The binder covered a mostly helical surface of a putative LysR-type transcriptional regulator from Shigella, where aromatic and aliphatic side chains lay beside acidic ones and a short strand formed one edge. The binder was a 112-residue nanobody, numbered sequentially rather than by an antibody scheme. All structures and binding changes were computed predictions, not laboratory measurements.

Target sequence: MLNSWPLAKDLQVLVEIVHSGSFSAAAATLGQTPAFVTKRIQILENTLATTLLNRSARGVVLTESGQRCYEHALEILTQYQRLVDDVTQIKRARRG

Starting binder: EVQLVESGGGLVQAGGSLRLSCVASGITFFDGATAWYRQPPGNERDWVATISKDITYYADSVKGRFTVSRDNAKNTLYLQMNSLEPEDTATYYCWDYKNSIWGQGTLVTVSS

Predicted complex (target, then binder):
């Protein structure tokens, strides 16, 4: 049951690979090895039964499914941040 | 076919502000994700911010200081940069995820 859903952590890994443009750079940012990052993406792709990333001469490129996944990942992770903010009662203070 | 052209870079004092623009041509403006990246001198290109639909997402180093937006009528992506620091010195690039294309970049230099 739990393993039939993409893990939020794996969505973070995808987002970091997309943002940094390489698996090794994403690994460095996440404090992990490139092998770890590669494995988490393989697990995510298996969970979603689709390929999300391809390598090209210009680096890492999103597939069509990958683009949709990246966009949804941004929304999901934003909602995770809102959950954390609301639950910890980090002041809803507006700076400014 | 698609071209992205950044502008608005320049020399600015620490604490100052700049607004960058990226104009897209060869397409009708898109609902897909578009982003700003930057490449500090001697370093790799870093992600700065992404906008997709109504969602904006920022690198931790720029949260609260930078705002990404876009104007579909003008096919233009913007980056408003406030409270600039010397570490923000970089060439800033516009990126379109759908077409996998970069702009040519605009240099921002922040002096202390």
């Amino acid at each position: 049951m739990l393993n039939s859903w993409p893990l939020a952590k794996d969505l973070q890994v995808l987002v970091e690979i997309v943002h940094s443009g390489s698996f090794s750079a994403a690994a460095a940012t996440l404090g992990q090895t490139p092998a770890f990052v590669t494995k988490r993406i393989q697990i995510l792709e298996n969970t979603l039964a689709t390929t999300l990333l391809n390598r090209s001469a210009r680096g890492v490129v999103l597939t069509e499914s990958g683009q949709r996944c990246y966009e949804h990942a941004l929304e999901i992770l934003t909602q995770y941040q809102r959950l954390v903010d609301d639950v910890t009662q980090i002041k809803r203070a507006r700076r400014g | 076919e698609v071209q992205l052209v950044e502008s608005g870079g320049g020399l600015v004092q620490a604490g100052g502000s700049l607004r960058l623009s990226c104009v897209a041509s060869g397409i009708t403006f898109f609902d897909g994700a578009t982003a700003w990246y930057r490449q500090p001198p001697g370093n790799e290109r870093d992600w700065v911010a992404t906008i997709s639909k109504d969602i904006t997402y920022y690198a931790d180093s720029v949260k609260g200081r930078f705002t990404v937006s876009r104007d579909n009528a003008k096919n233009t992506l913007y980056l408003q940069m406030n409270s600039l620091e010397p570490e923000d010195t970089a060439t800033y690039y516009c990126w379109d995820y759908k077409n996998s294309i970069w702009g040519q970049g605009t240099l921002v230099t922040v002096s202390s």

Each candidate was made from, and compared with, the best design so far, termed the template. All mutations were in the binder, and target residues are marked as such.

Candidate 1 combined Ala33 to Gly with Tyr57 to Pro. Ala33, in CDR1, had rested on target Tyr70 and hydrogen-bonded through its backbone to target Glu71, while Tyr57, in CDR2, had covered target Leu74. The pair was predicted to underperform the template by a wide margin. No reliable complex emerged, possibly because both mutations removed packing surface and altered backbone flexibility.

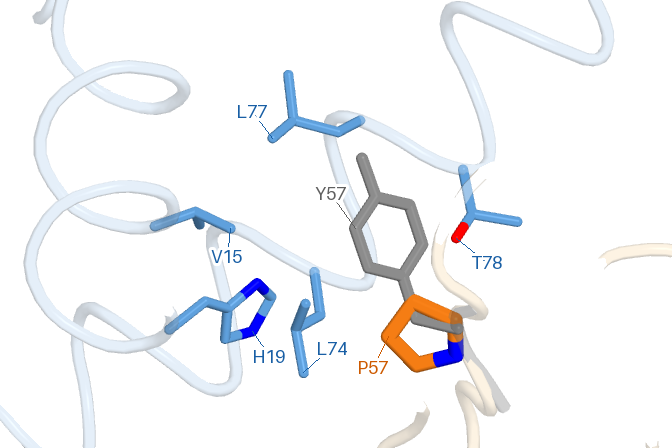
Tyr57 to Pro near target His19 and Leu74, with the old side chain gray, the new one orange and target residues blue. These views use one predicted model apiece and draw its polar contacts as dashes; the text goes by what most predictions agree on, which may be fewer bonds.

Candidate 2 changed Ser52, a CDR2 residue that grazed target Glu71, to Asp. Introducing it sharply decreased predicted affinity. The binder could not be placed with confidence, and repulsion between the aspartate and target Glu71 was a plausible cause.

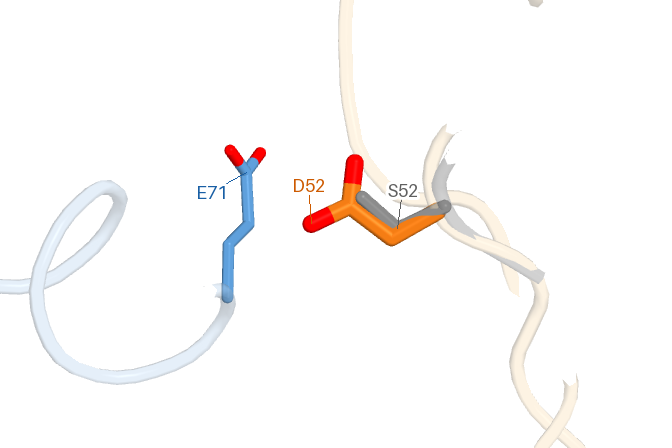
Ser52 to Asp beside target Glu71.

Candidate 3 carried Ala33 to Val and Ser100 to Ala. Ala33 had contacted target Tyr70 and Glu71, and Ser100, in CDR3, had just reached target Val61. Modelled binding was essentially unchanged, and the template was retained. Val33 packed against target Gln67 and Tyr70, its backbone hydrogen bond moving to the glutamine. New contacts with target Arg58 may have offset those lost between binder Tyr97 and target Tyr70.

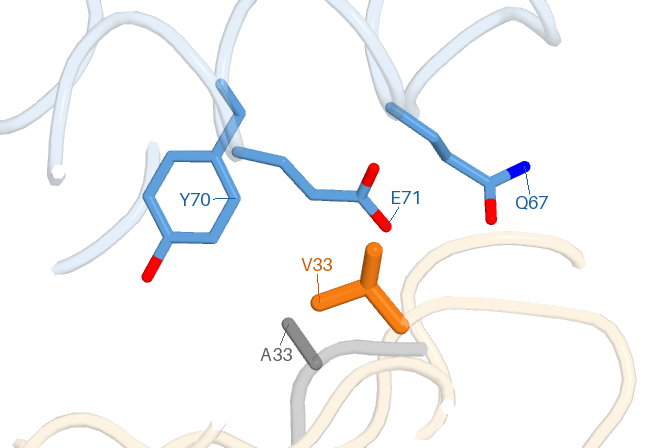
Ala33 to Val with target Gln67, Tyr70 and Glu71.

Candidate 4 changed Thr50 to Tyr. This CDR2 threonine had hydrogen-bonded to target Tyr70 and lain against both it and target Leu74. The mutation was expected to strongly disfavor complex formation. No dependable pose was found, suggesting that the ring was too large for the space.

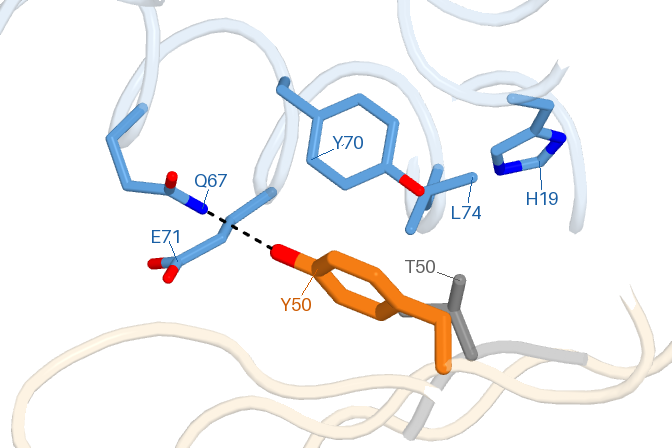
Thr50 to Tyr among target His19, Tyr70 and Leu74.

Candidate 5 paired Tyr97 to Phe with Ser100 to Phe, both in CDR3. Tyr97 had packed against target Val18, Leu62 and Tyr70, hydrogen-bonding to the last, while Ser100 had skimmed target Val61. Together the mutations severely impaired predicted binding. Without a trustworthy structure, the lost hydroxyls could not be distinguished from the added bulk as the cause.

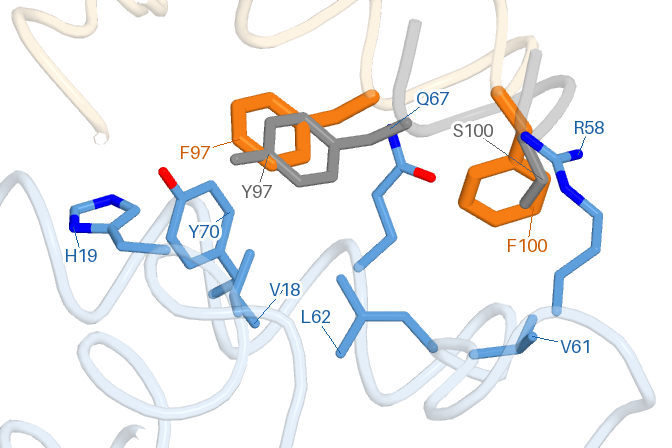
Tyr97 to Phe and Ser100 to Phe near target Val18, Val61, Leu62 and Tyr70.

Candidate 6 made the Tyr97 to Phe mutation alone, removing the hydroxyl from the ring beside target Tyr70. The computed outcome was no appreciable change, and the template stood. Phe97 lost the hydrogen bond but still lay against target Val18 and Tyr70. The hydroxyl thus appeared dispensable, which implicated Phe100 in the preceding loss.

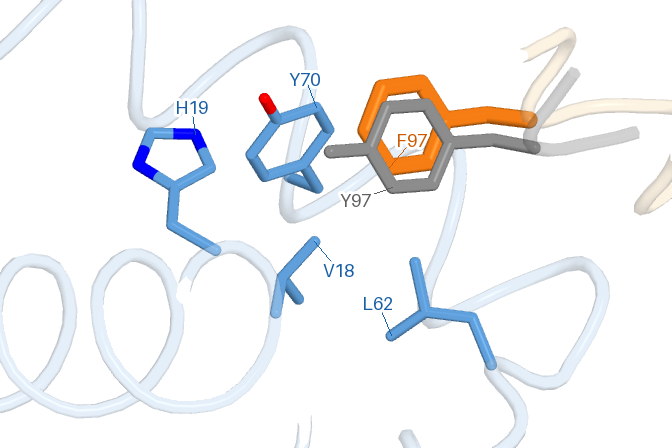
Tyr97 to Phe with target Val18, His19, Leu62 and Tyr70.

Candidate 7 combined Tyr57 to Phe with Lys98 to Arg. Tyr57 had covered target Leu74, and Lys98, in CDR3, had only brushed target Gln67. The pair was predicted to outperform the template and was carried forward. Phe57 packed against target His19 and Leu74, while Arg98 formed a salt bridge with target Glu71 despite lying near the like charge of target Arg68. The bridge offered a plausible explanation, although neither mutation was tested alone.

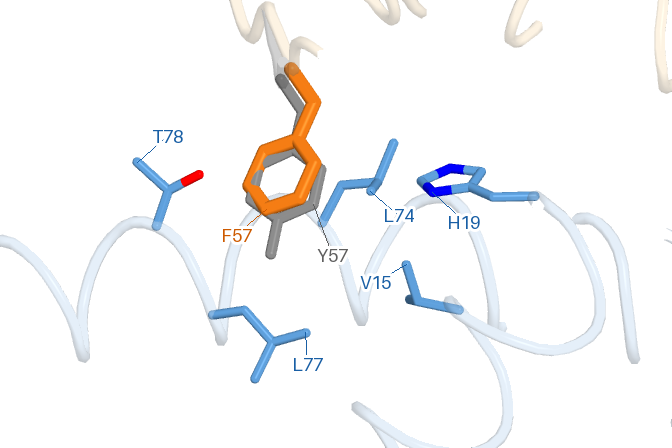
Tyr57 to Phe near target His19 and Leu74.

Candidate 8 carried Thr50 to Ser and Tyr97 to Arg. Thr50 had hydrogen-bonded to target Tyr70, and Tyr97 had contacted target Val18 and Tyr70, with a backbone hydrogen bond to target Gln67. Introducing both greatly decreased predicted affinity and left the pose uncertain. A charge against nonpolar surface, the missing threonine methyl group, or both may have been responsible.

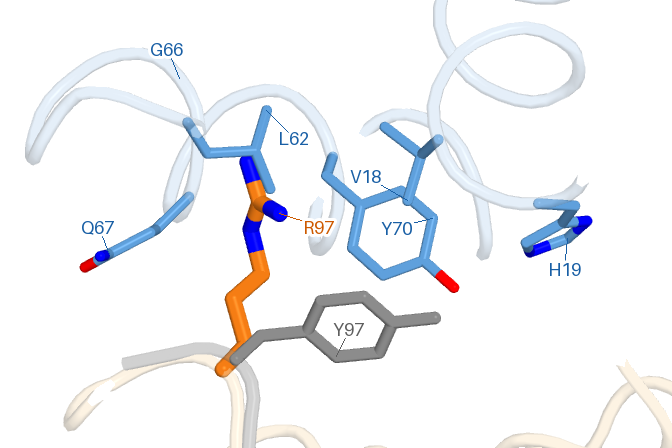
Tyr97 to Arg among target Val18, Gln67 and Tyr70.

Candidate 9 changed Tyr97 to Asn, replacing the ring that lay on target Val18 and Tyr70. The modelled complex showed improved binding, and this design became the template. Asn97 kept the backbone hydrogen bond to target Gln67, added hydrogen bonds to that residue's backbone and to target Glu71, and packed against target Gln67 and Tyr70. Binder Trp95 also settled onto target Tyr70. A compact, neutral amide probably satisfied polar groups that the ring had left unused.

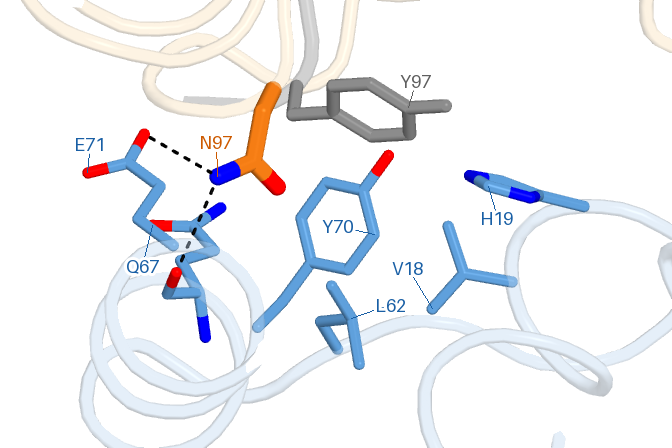
Tyr97 to Asn with target Gln67, Tyr70 and Glu71.

Candidate 10 changed Thr50, now only loosely in contact with target His19, Tyr70 and Leu74, to Ile. The mutation was predicted to disfavor complex formation heavily, and no credible pose remained. Such light contacts did not explain the loss, though the position may have required a small or polar residue.

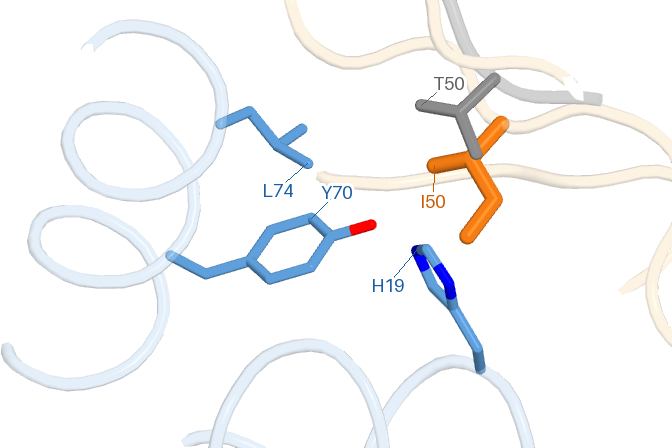
Thr50 to Ile near target His19, Tyr70 and Leu74.

Candidate 11 paired Phe57 to Pro with Arg98 to Tyr. Phe57 had rested on target Leu74, and Arg98 had formed the salt bridge with target Glu71. The combination greatly impaired computed binding. The binder's placement was unresolved, and either a backbone distorted by proline or the loss of the charge pair could have contributed.

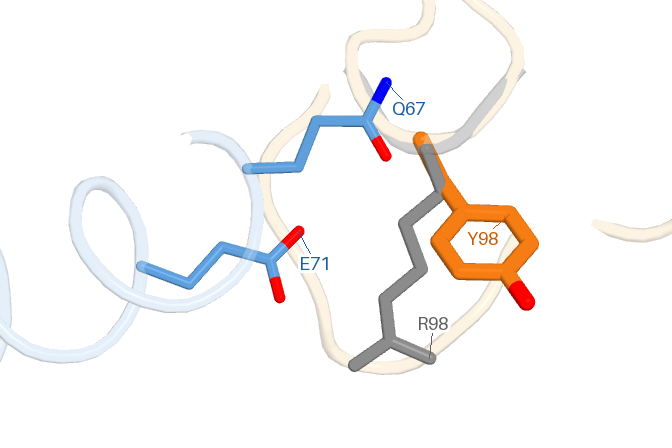
Arg98 to Tyr beside target Gln67 and Glu71.

Candidate 12 changed Ile55, a CDR2 residue lying against target Glu75, to Trp. The predicted outcome was a steep decline in binding. No reliable complex was obtained, perhaps because the indole could not fit against the helix.

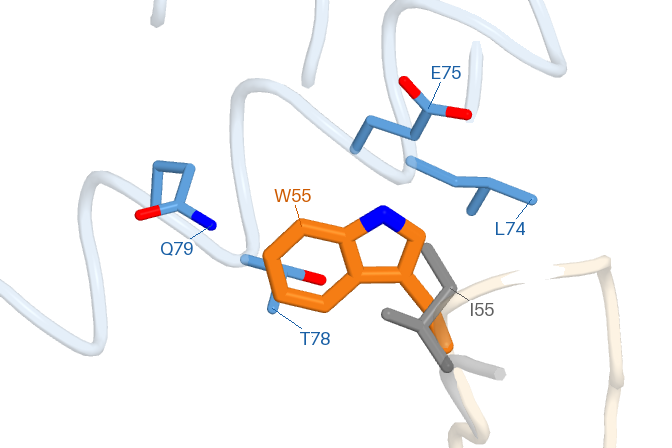
Ile55 to Trp with target Leu74, Glu75, Thr78 and Gln79.

Candidate 13 introduced Thr50 to Tyr into the current template, where the threonine sat lightly against target His19, Tyr70 and Leu74. It was predicted to fall far short of the template. Tyr50 packed against target Tyr70 and Glu71 and hydrogen-bonded to the latter, but the binder adopted a different pose. The ring apparently found room only at the expense of the existing arrangement.

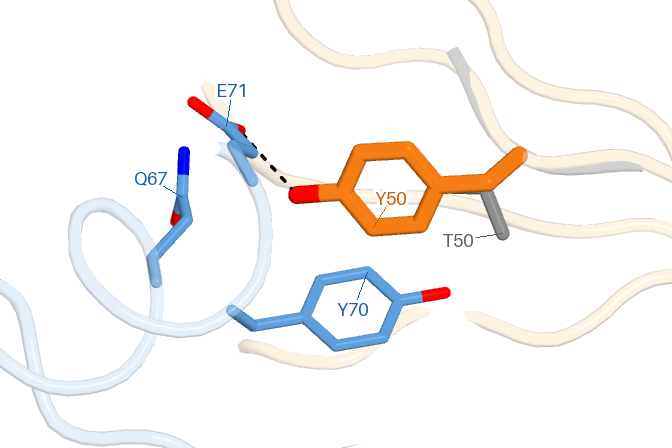
Thr50 to Tyr near target Gln67, Tyr70 and Glu71.

Candidate 14 combined Ser52 to Phe with Phe57 to Leu. Ser52 had scarcely reached target Glu71 and Leu74, and Phe57 had covered the same leucine. Introducing the pair increased predicted affinity, and both mutations entered the template. Phe52 lay across target Glu71, Leu74 and Glu75, whereas Leu57 made only marginal contacts. The new ring probably exploited the leucine and the aliphatic stems of the glutamates, although its contribution was not isolated.

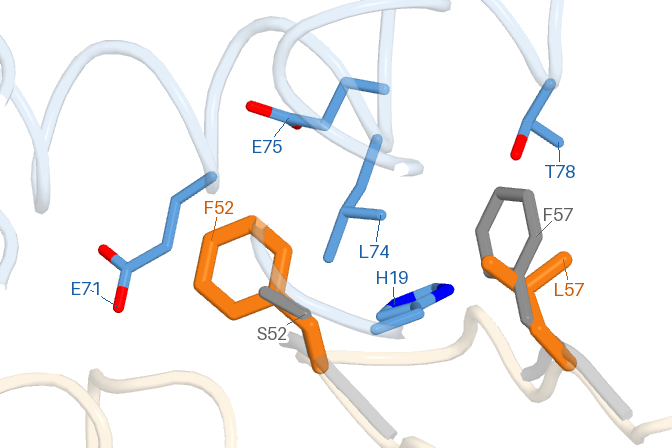
Ser52 to Phe and Phe57 to Leu with target His19, Glu71, Leu74 and Glu75.

Candidate 15 carried Gly32 to Leu and Arg98 to Trp. Gly32, in CDR1, had grazed target Glu71, which Arg98 had engaged through both packing and charge. Following these mutations, modelled binding was severely impaired and the pose was indeterminate. Crowding by either larger residue may have compounded the loss of the salt bridge.

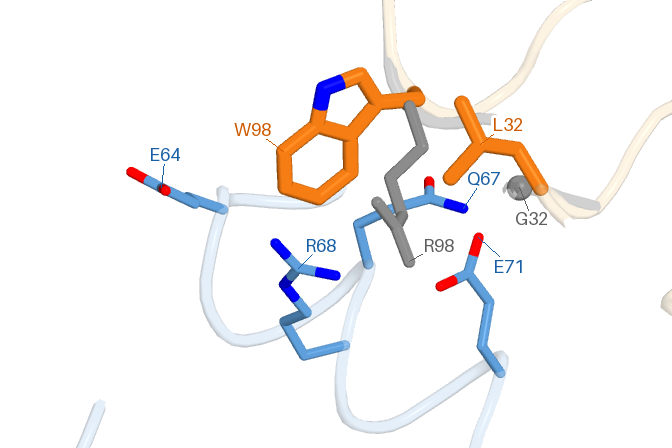
Gly32 to Leu and Arg98 to Trp near target Gln67, Arg68 and Glu71.

Candidate 16 changed Ser100, at the fringe of target Val61 and Gln67, to Ala. This was expected to leave complex formation essentially unaffected, and it was not retained. Ala100 only brushed target Gln67, suggesting that the serine hydroxyl had contributed little.

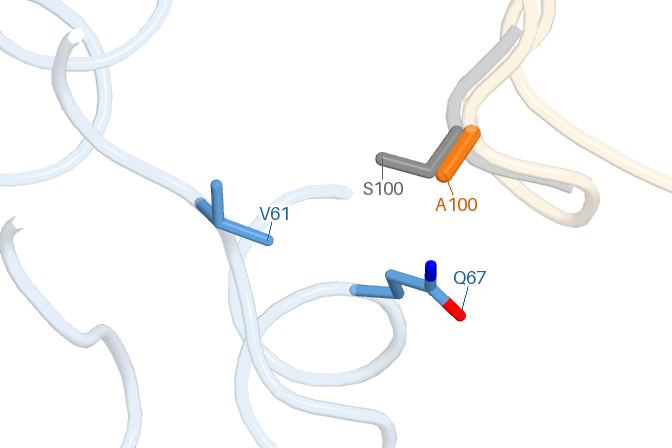
Ser100 to Ala beside target Val61 and Gln67.

Candidate 17 made the Arg98 to Tyr mutation alone. Arg98 had paired with target Glu71 and hydrogen-bonded through its backbone to target Gln67. The mutation impaired predicted binding. Tyr98 kept only a glancing contact with target Gln67, so the arginine's interactions apparently outweighed any repulsion from target Arg68.

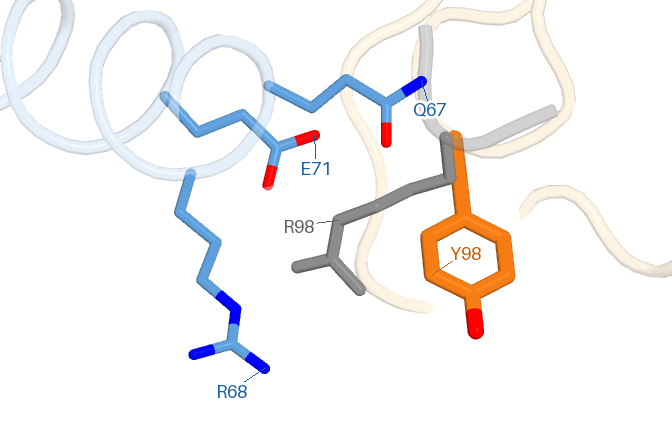
Arg98 to Tyr with target Gln67, Arg68 and Glu71.

Candidate 18 paired Leu57 to Ile with Arg98 to Phe. Leu57 had lightly touched target His19 and Leu74, and Arg98 had bridged to target Glu71. The computed outcome was a decline in binding. Ile57 packed against target His19 and Phe98 preserved the backbone hydrogen bond to target Gln67, but neither seemed to compensate for the missing salt bridge.

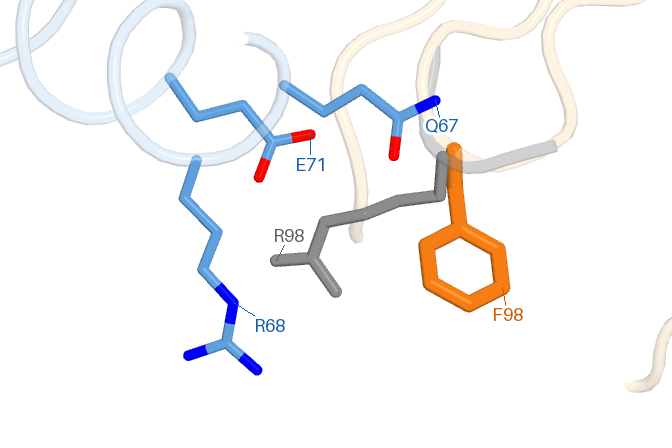
Arg98 to Phe near target Gln67, Arg68 and Glu71.

Candidate 19 combined Ile55 to Pro with Leu57 to Phe. Ile55 had lain against target Glu75 and Thr78, while Leu57 had skimmed target His19 and Leu74. The pair was predicted to underperform the template. Phe57 regained packing on target Leu74, but Pro55 hardly reached target Thr78 and lost target Glu75, which probably cost more than the ring recovered.

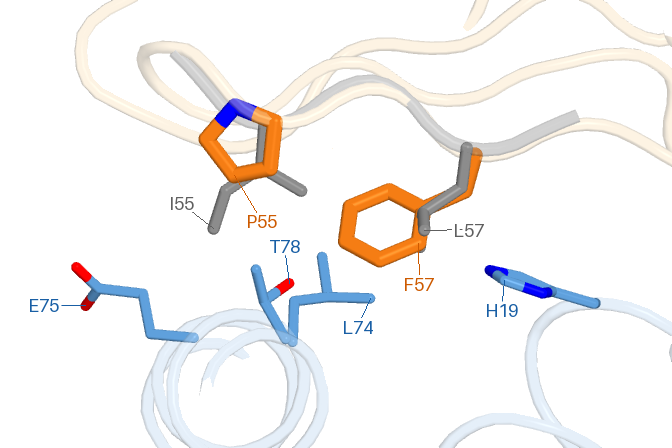
Ile55 to Pro and Leu57 to Phe with target His19, Leu74, Glu75 and Thr78.

The best design overall was candidate 14, which differed from the start by Ser52 to Phe, Tyr57 to Leu, Tyr97 to Asn and Lys98 to Arg. Its interface was modelled with confidence, and its predicted binding was far better than that of the starting binder.

Final binder: EVQLVESGGGLVQAGGSLRLSCVASGITFFDGATAWYRQPPGNERDWVATIFKDITLYADSVKGRFTVSRDNAKNTLYLQMNSLEPEDTATYYCWDNRNSIWGQGTLVTVSS

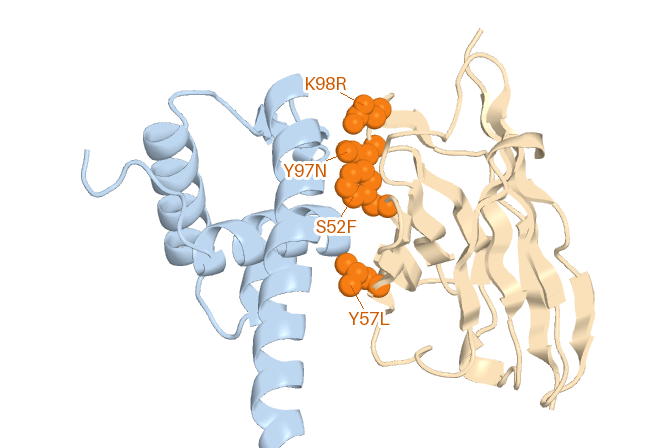
The final complex, with the target pale blue, the binder pale orange and the side chains that differ from the start shown as orange spheres.

Taken together, the predictions favored a binder centered on the target helix face running from Gln67 to Thr78, with target Glu71 engaged from several sides. In CDR3 they preferred a small, neutral amide at position 97 and an arginine able to reach that glutamate from position 98. In CDR2 the favored design placed an aromatic ring at 52 over target Leu74 and its neighboring glutamates, isoleucine at 55 against target Glu75 and Thr78, and Lys53 in a salt bridge with target Glu75. Binder Ala33 and Trp95 covered target Tyr70, while framework Tyr37 and Trp47 met target Val18 and His19, respectively. Position 50 was best left as threonine, position 57 accommodated phenylalanine or leucine, and position 100 tolerated serine or alanine.

The predictions disfavored larger residues at 50, an acid at 52, tryptophan at 55, aromatic replacements for Arg98 and, probably, a bulky ring at 100. Proline at 55 or 57 and arginine at 97 appeared only in candidates with poorer predicted binding, but always alongside another mutation, so the case against them was less direct.